Target, a DUF424 domain-containing protein from Archaea: MLVRIHEVEQQGFKEIVVALCDTELIGKTLSDDFFVNPRFYQGEHLRNKRALDVIRGASMVNAIGNKSVSFLIKHGFVKENETVRIDGVMHAQIFVVEERRT

Starting design, an 80-residue minibinder: MSKKEKKRVELLKKLLIELVDSVPDISEDKKKKTKEKLEKAKTLEDLKYVMHNFSQESPMATVKLRDAIKKFVKKVKELQ

Modelled complex:
Amino acid sequence: MLVRIHEVEQQGFKEIVVALCDTELIGKTLSDDFFVNPRFYQGEHLRNKRALDVIRGASMVNAIGNKSVSFLIKHGFVKENETVRIDGVMHAQIFVVEERRT
Amino acid sequence: MSKKEKKRVELLKKLLIELVDSVPDISEDKKKKTKEKLEKAKTLEDLKYVMHNFSQESPMATVKLRDAIKKFVKKVKELQ
């Protein structure tokens, strides 16, 4: 799982957008029009504990890939019914990062 | 599709078109193509799909999408 951190400034505030991506998906196009853009998704491999720390510090999370989205579901950051499928691949957007106990 | 759902589709479509125009770091060609897909959308699911695709164009697109969704939710509550 690749983890990319983006810092974005809007209206005088810094926001952290974390992009998660299954490694094998980088640079692929899904459903003929969803490009898994390295400019957005190319990041670093992090161990699960480190990845959780990064996600917990994020304002928003954007994830593509069944492994990456399943990691978010397993740890309670998103529900399965809040995800979409693109060519059979899950995509998730989390606009308020909360870790829910399961 | 119910009359209530059709109104929600048109509301979200309008907010998303405004969102696309507001993102500063996306090419005019990509904005045009995205707006064309939004205009052709018929369901909330269609709109959600287009926005998942657009959100990865830049981190600012992701931020703007959150803001548009917040506005949409607020306006839907006002219609109840």

The site lay across the target's strands and adjoining loops, with a nonpolar patch formed by Val8, Val17, Phe40 and Met60, polar Asn62 and Gln93 nearby, and acidic Asp32 and Asp33 in a loop. The binder approached it with helix 3 (including Tyr49, His52 and Asn53), helix 4 (including Pro59, Thr62 and Arg66) and the loop between them. All complexes were modelled, and every binding outcome is a prediction drawn from those models, not a measurement. Each variant was made from, and compared with, the current lead, initially the starting design.

The first mutation, p.Pro59Thr, was a predicted loss for binding. Threonine kept the contacts that proline had made with target His6, Val8 and Phe40, although binder Met60 left target Val8. The contacts explained little, but proline's rigid ring may have helped to shape the start of helix 4.

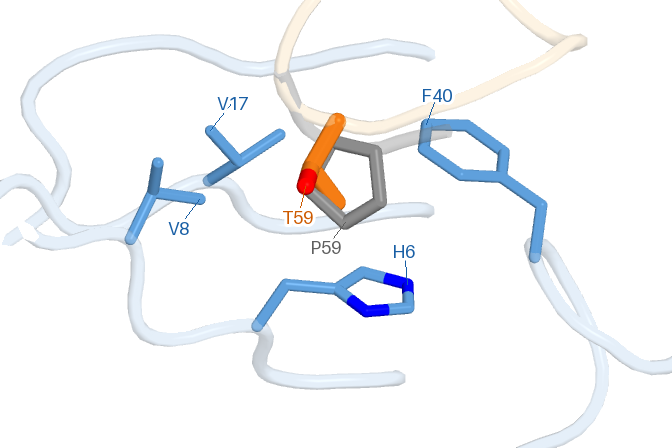
Binder p.Pro59Thr beside target His6, Val8, Val17 and Phe40, with the old side chain gray, the new one orange and target residues blue. Only one of the repeated predictions is pictured each time, with dashes for its possible hydrogen bonds; only those that persist from model to model count as bonds in the text.

All told, the p.Pro59Lys variant was predicted to bind more weakly. Lysine still reached target His6 and Val8 but lost Phe40. A long, flexible, charged side chain was probably a poor substitute for a compact ring on this largely nonpolar surface.

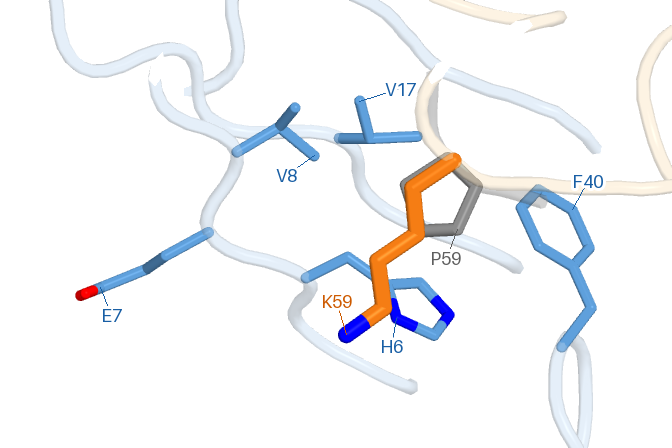
Binder p.Pro59Lys with target His6, Val8, Val17 and Phe40.

The p.Tyr49Ile mutation left the predicted interaction about as it was. Tyrosine had hydrogen-bonded to target Asp33 and rested against Ile86, whereas isoleucine made no lasting contact. Those interactions apparently contributed little in the starting design, which remained the current lead.

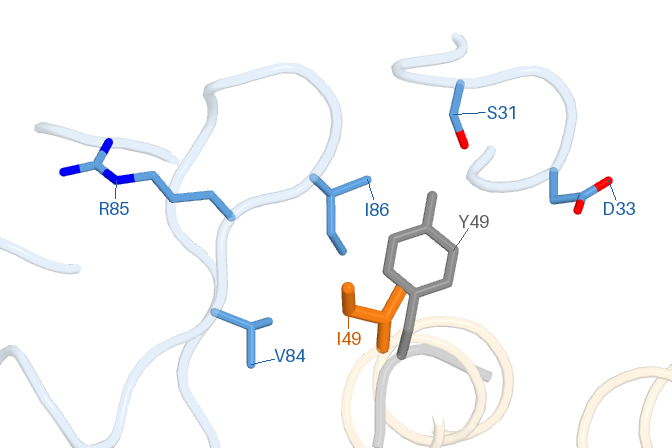
Binder p.Tyr49Ile with target Asp33, Val84 and Ile86.

For p.Thr62Trp, predicted affinity went down. Threonine had sat against target Val17 and Met60; tryptophan gave up Val17 and spread across target Phe40, Met60, Asn62, Gln93 and Phe95. Meanwhile, binder His52 lost target Val84 and Ala92, and binder Ser55 lost its hydrogen bond to target Asn62. The bulky ring seemed to win its contacts by displacing its neighbours.

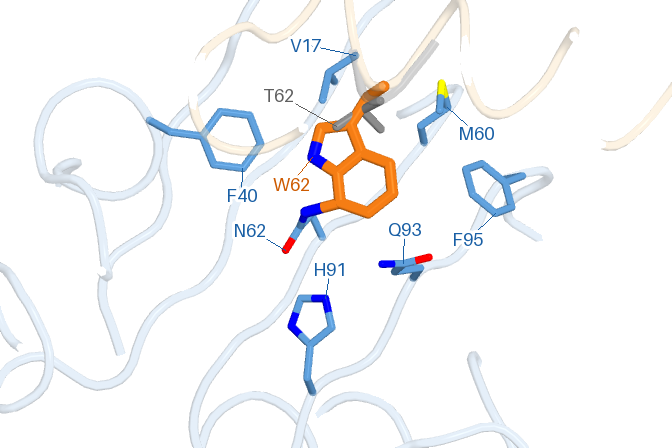
Binder p.Thr62Trp with target Val17, Phe40, Met60, Asn62, Gln93 and Phe95.

The p.Thr62Val variant was expected to bind far more tightly, and it became the current lead. Valine kept target Val17 and Met60 and added Phe40. It has nearly the shape of threonine, with a methyl in place of the hydroxyl, so it probably fitted the nonpolar patch without burying a polar group. Elsewhere, binder Lys48 gained target Asn81 and Glu82, and binder Tyr49 hydrogen-bonded to target Asp32, while binder Lys37 and Asn53 let go of target Asp33.

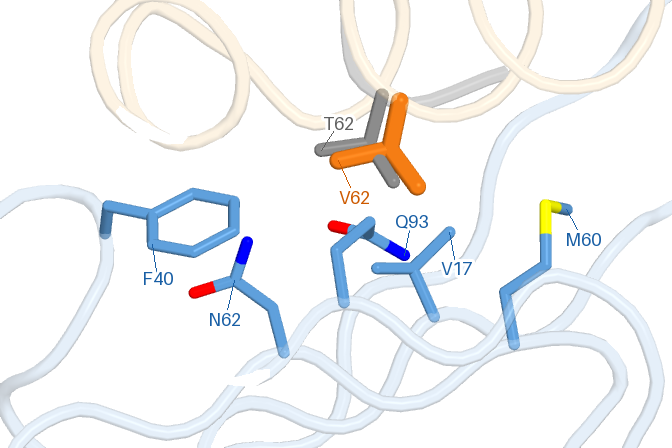
Binder p.Thr62Val with target Val17, Phe40 and Met60.

According to the model, p.His52Arg left binding essentially unaffected and was not retained. Arginine preserved histidine's contacts with target Val84 and His91, including the hydrogen bond to the latter, but lost Ala92 and Gln93. Binder Lys48 also lost contacts, which may have been offset by binder Asn53 gaining target Asp33 and Phe34.

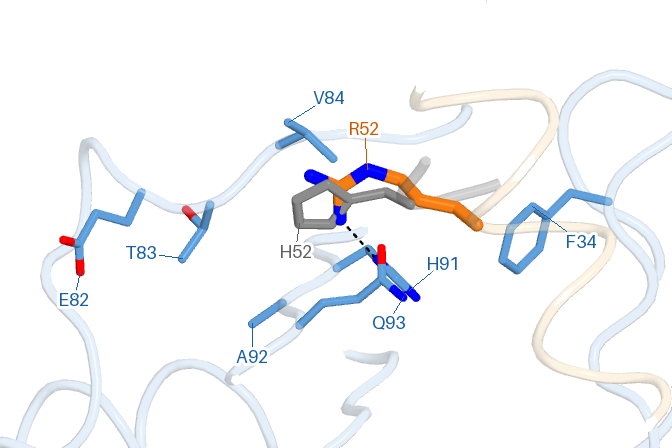
Binder p.His52Arg with target Val84, His91, Ala92 and Gln93.

In the binder's connecting loop, p.Gln56Ile amounted to a large loss for predicted binding. Isoleucine touched the same aromatic residues as glutamine, target Phe34, Phe40 and Tyr41, but could not hydrogen-bond to the backbone of Phe35. Despite the aromatic surroundings, this position appeared to need a polar group able to satisfy the target's main chain.

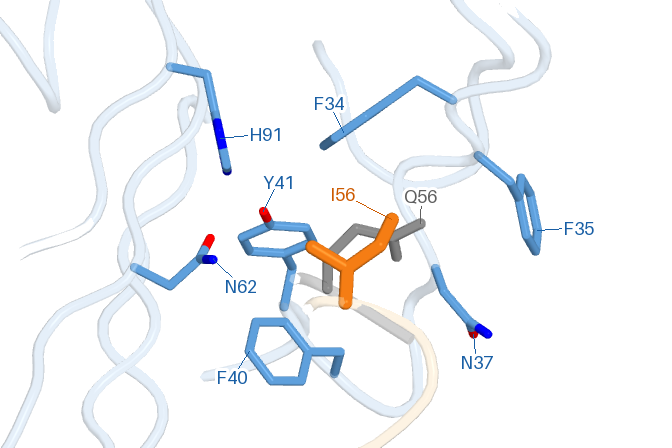
Binder p.Gln56Ile with target Phe34, Phe35, Phe40 and Tyr41.

Overall, the p.Ser55Ala variant bound more weakly in the prediction. Alanine stayed against target Gln93 but lacked the hydroxyl that had bonded to target Asn62. Binder Tyr49 and Asn53 also released target Asp32, suggesting that the small serine anchor helped to position the neighbouring helix.

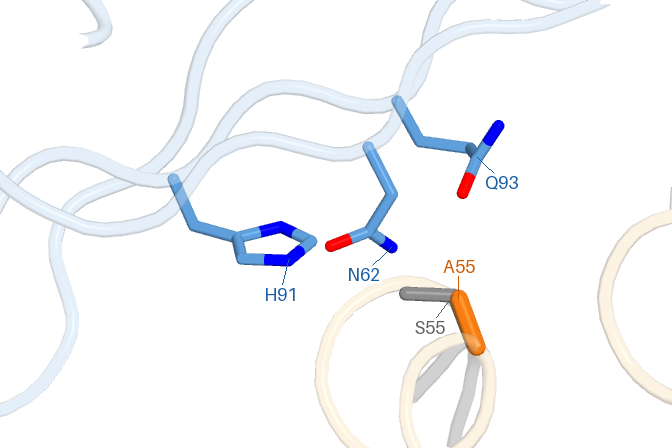
Binder p.Ser55Ala with target Asn62 and Gln93.

The main effect of p.Val62Glu was to weaken the predicted interaction sharply. Glutamate kept target Val17 and formed hydrogen bonds to target Asn62 and Gln93, but abandoned Phe40 and Met60. The new bonds probably could not repay the lost nonpolar packing and the cost of taking a charge out of water.

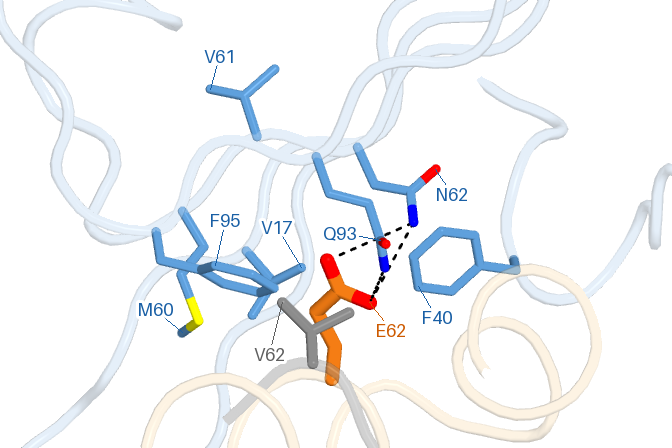
Binder p.Val62Glu with target Val17, Phe40, Met60, Asn62 and Gln93.

Predicted affinity fell with p.Val62Ser. Where valine had fitted against target Val17, Phe40 and Met60, serine only grazed these and the surrounding residues. Read alongside threonine, tryptophan and glutamate, this suggested that the position needed both modest bulk and a nonpolar surface.

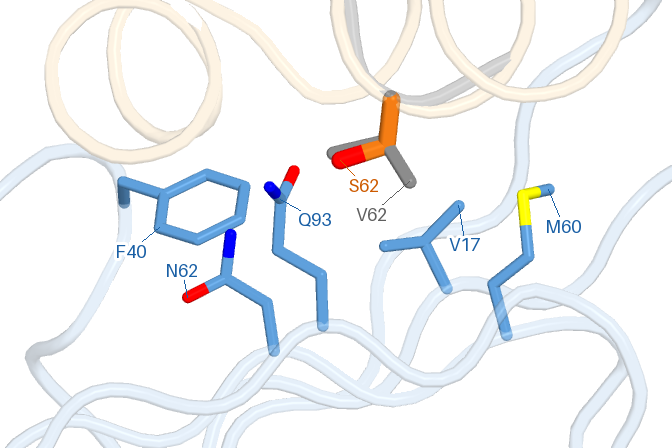
Binder p.Val62Ser with target Val17, Phe40 and Met60.

The p.Pro59Asn variant would be expected to bind far more weakly than the current lead. Proline had lain against target His6, Val8 and Phe40, but with asparagine the model could not place the binder reliably, so no new contacts could be assigned. Every replacement tried here was more polar and less constrained than proline, and either property could have been responsible.

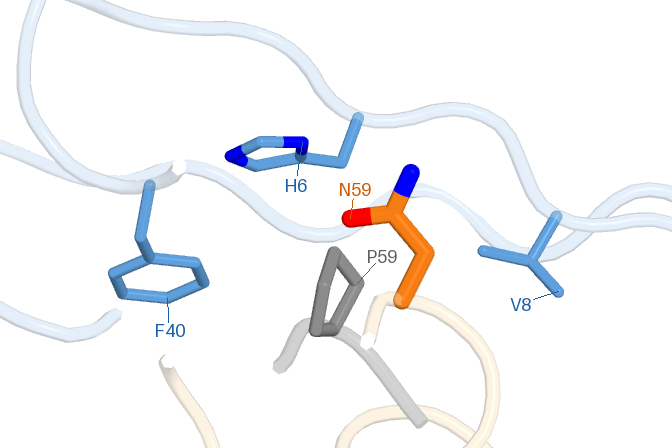
Binder p.Pro59Asn with target His6, Val8 and Phe40.

In the model, p.Tyr49Val decreased binding. Tyrosine had by now been touching target Asp32 and Ile86 and hydrogen-bonding to Asp32, whereas valine reached only Val84. Isoleucine had been tolerated in the starting design, so tyrosine may have mattered more once it engaged Asp32, although a difference between valine and isoleucine could not be excluded.

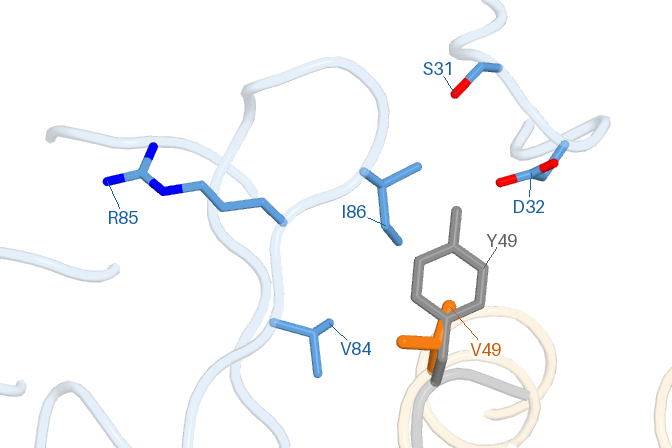
Binder p.Tyr49Val with target Asp32, Val84 and Ile86.

The p.Gln56Asn mutation was a predicted gain for binding, and this variant became the current lead. Asparagine, shorter by one methylene, gave up target Phe40 and Tyr41 but kept Phe34 and the hydrogen bond to the Phe35 backbone that isoleucine had lacked. The backbones of binder Asp25 and Ser55 gained hydrogen bonds to target Arg39 and Asn62, respectively, and binder Glu57 met target Asn37. The shorter amide may have drawn the loop closer while preserving its anchor.

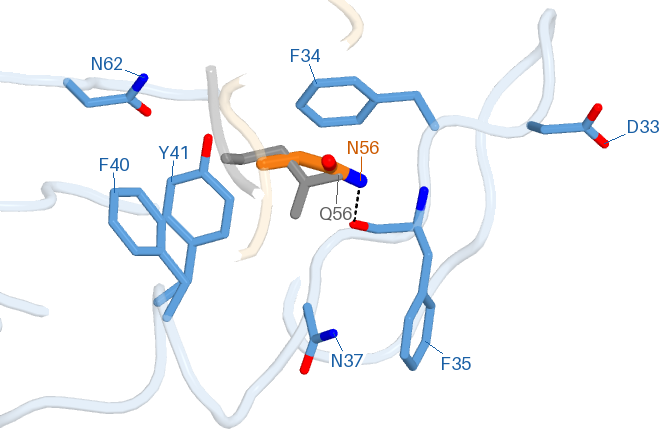
Binder p.Gln56Asn with target Phe34, Phe35, Phe40 and Tyr41.

On balance, the p.Glu57Met variant was predicted to bind much more weakly. Glutamate had rested against target Asn37 and held target Arg39 through a salt bridge and a hydrogen bond from its own backbone. Methionine made no persistent contact, and the bond from binder Asp25 to Arg39 disappeared too. The charge pair probably secured this edge of the interface.

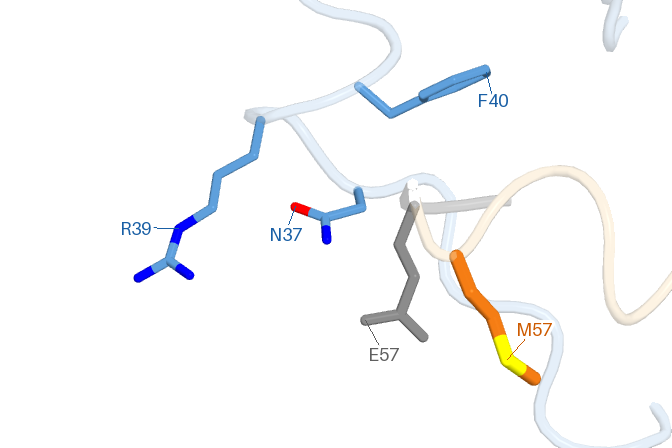
Binder p.Glu57Met with target Asn37, Arg39 and Phe40.

Introduced into the lead carrying Asn56, p.His52Arg weakened the predicted interaction. Arginine again kept target Val84 and His91 while losing Ala92 and Gln93. This time the losses elsewhere included hydrogen bonds from binder Asp25 to target Arg39 and from binder Lys37 to target Asp32. The adjusted interface may have had less room for a mutation that it had previously absorbed.

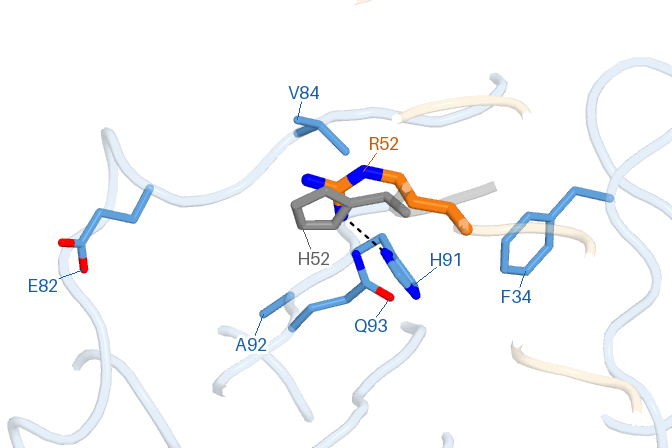
Binder p.His52Arg with target Val84, His91, Ala92 and Gln93.

With p.Asn53Pro, predicted affinity dropped steeply. Asparagine's hydrogen bond to the backbone of target Asp32 was replaced by a contact between proline and target Phe34. Proline also lacks the backbone NH that sustains a helix, so it probably distorted helix 3, consistent with binder Lys48 losing target Asn81 and Val84.

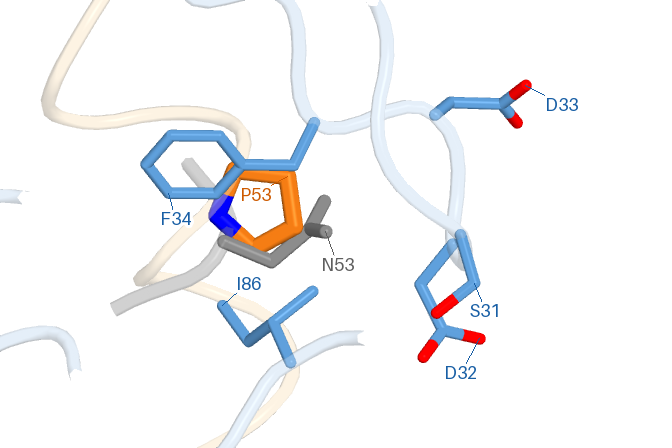
Binder p.Asn53Pro with target Asp32, Asp33 and Phe34.

The p.Lys71Glu variant was expected to bind about as tightly as the current lead and was not carried forward. Neither side chain at this helix 4 position made a sustained contact with the target. Binder Glu57 lost its backbone hydrogen bond to target Arg39, but the charge reversal had little apparent consequence.

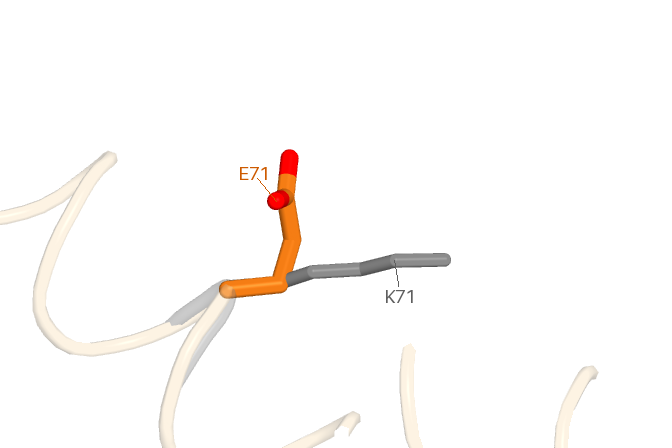
Binder p.Lys71Glu, with no target residue close enough to be drawn.

The best design overall therefore carried p.Thr62Val and p.Gln56Asn. It was predicted to bind far better than the starting design, with a confidently modelled interface.

Final design: MSKKEKKRVELLKKLLIELVDSVPDISEDKKKKTKEKLEKAKTLEDLKYVMHNFSNESPMAVVKLRDAIKKFVKKVKELQ

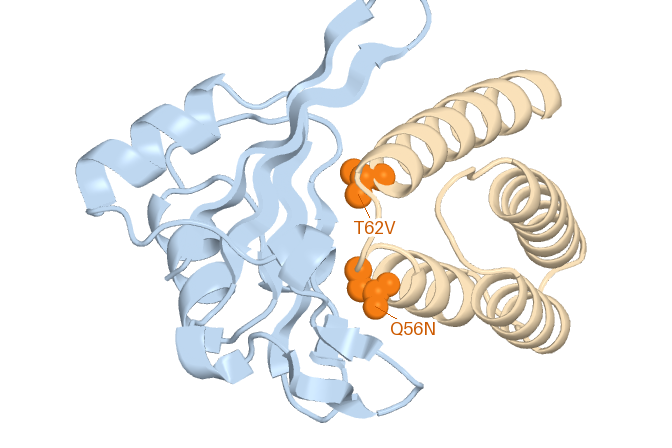
The whole final complex, with the target pale blue, the binder pale orange and the side chains that differ from the start as orange spheres.

Taken together, the predictions favored compact nonpolar side chains on the target's nonpolar patch: proline at binder position 59, against target His6, Val8, Val17 and Phe40, and valine at position 62, against target Val17, Phe40 and Met60. In the connecting loop they favored short polar groups, with binder Ser55 bonding to target Asn62 and binder Asn56 to the target Phe35 backbone, followed by an acid at position 57 to pair with target Arg39. On helix 3, they supported keeping Tyr49 and Asn53 for target Asp32, and His52 for the surface around target His91. Binder Lys48 and Arg66, the latter paired with target Glu15, also took part in the final interface but were never varied.

The predictions disfavored replacing binder Pro59 with a polar residue, placing a bulky, charged or hydroxyl-bearing side chain at position 62, removing the polar groups at positions 55 to 57, and putting proline at position 53. Keeping the right chemistry against each part of the target appeared to matter more than touching more of it.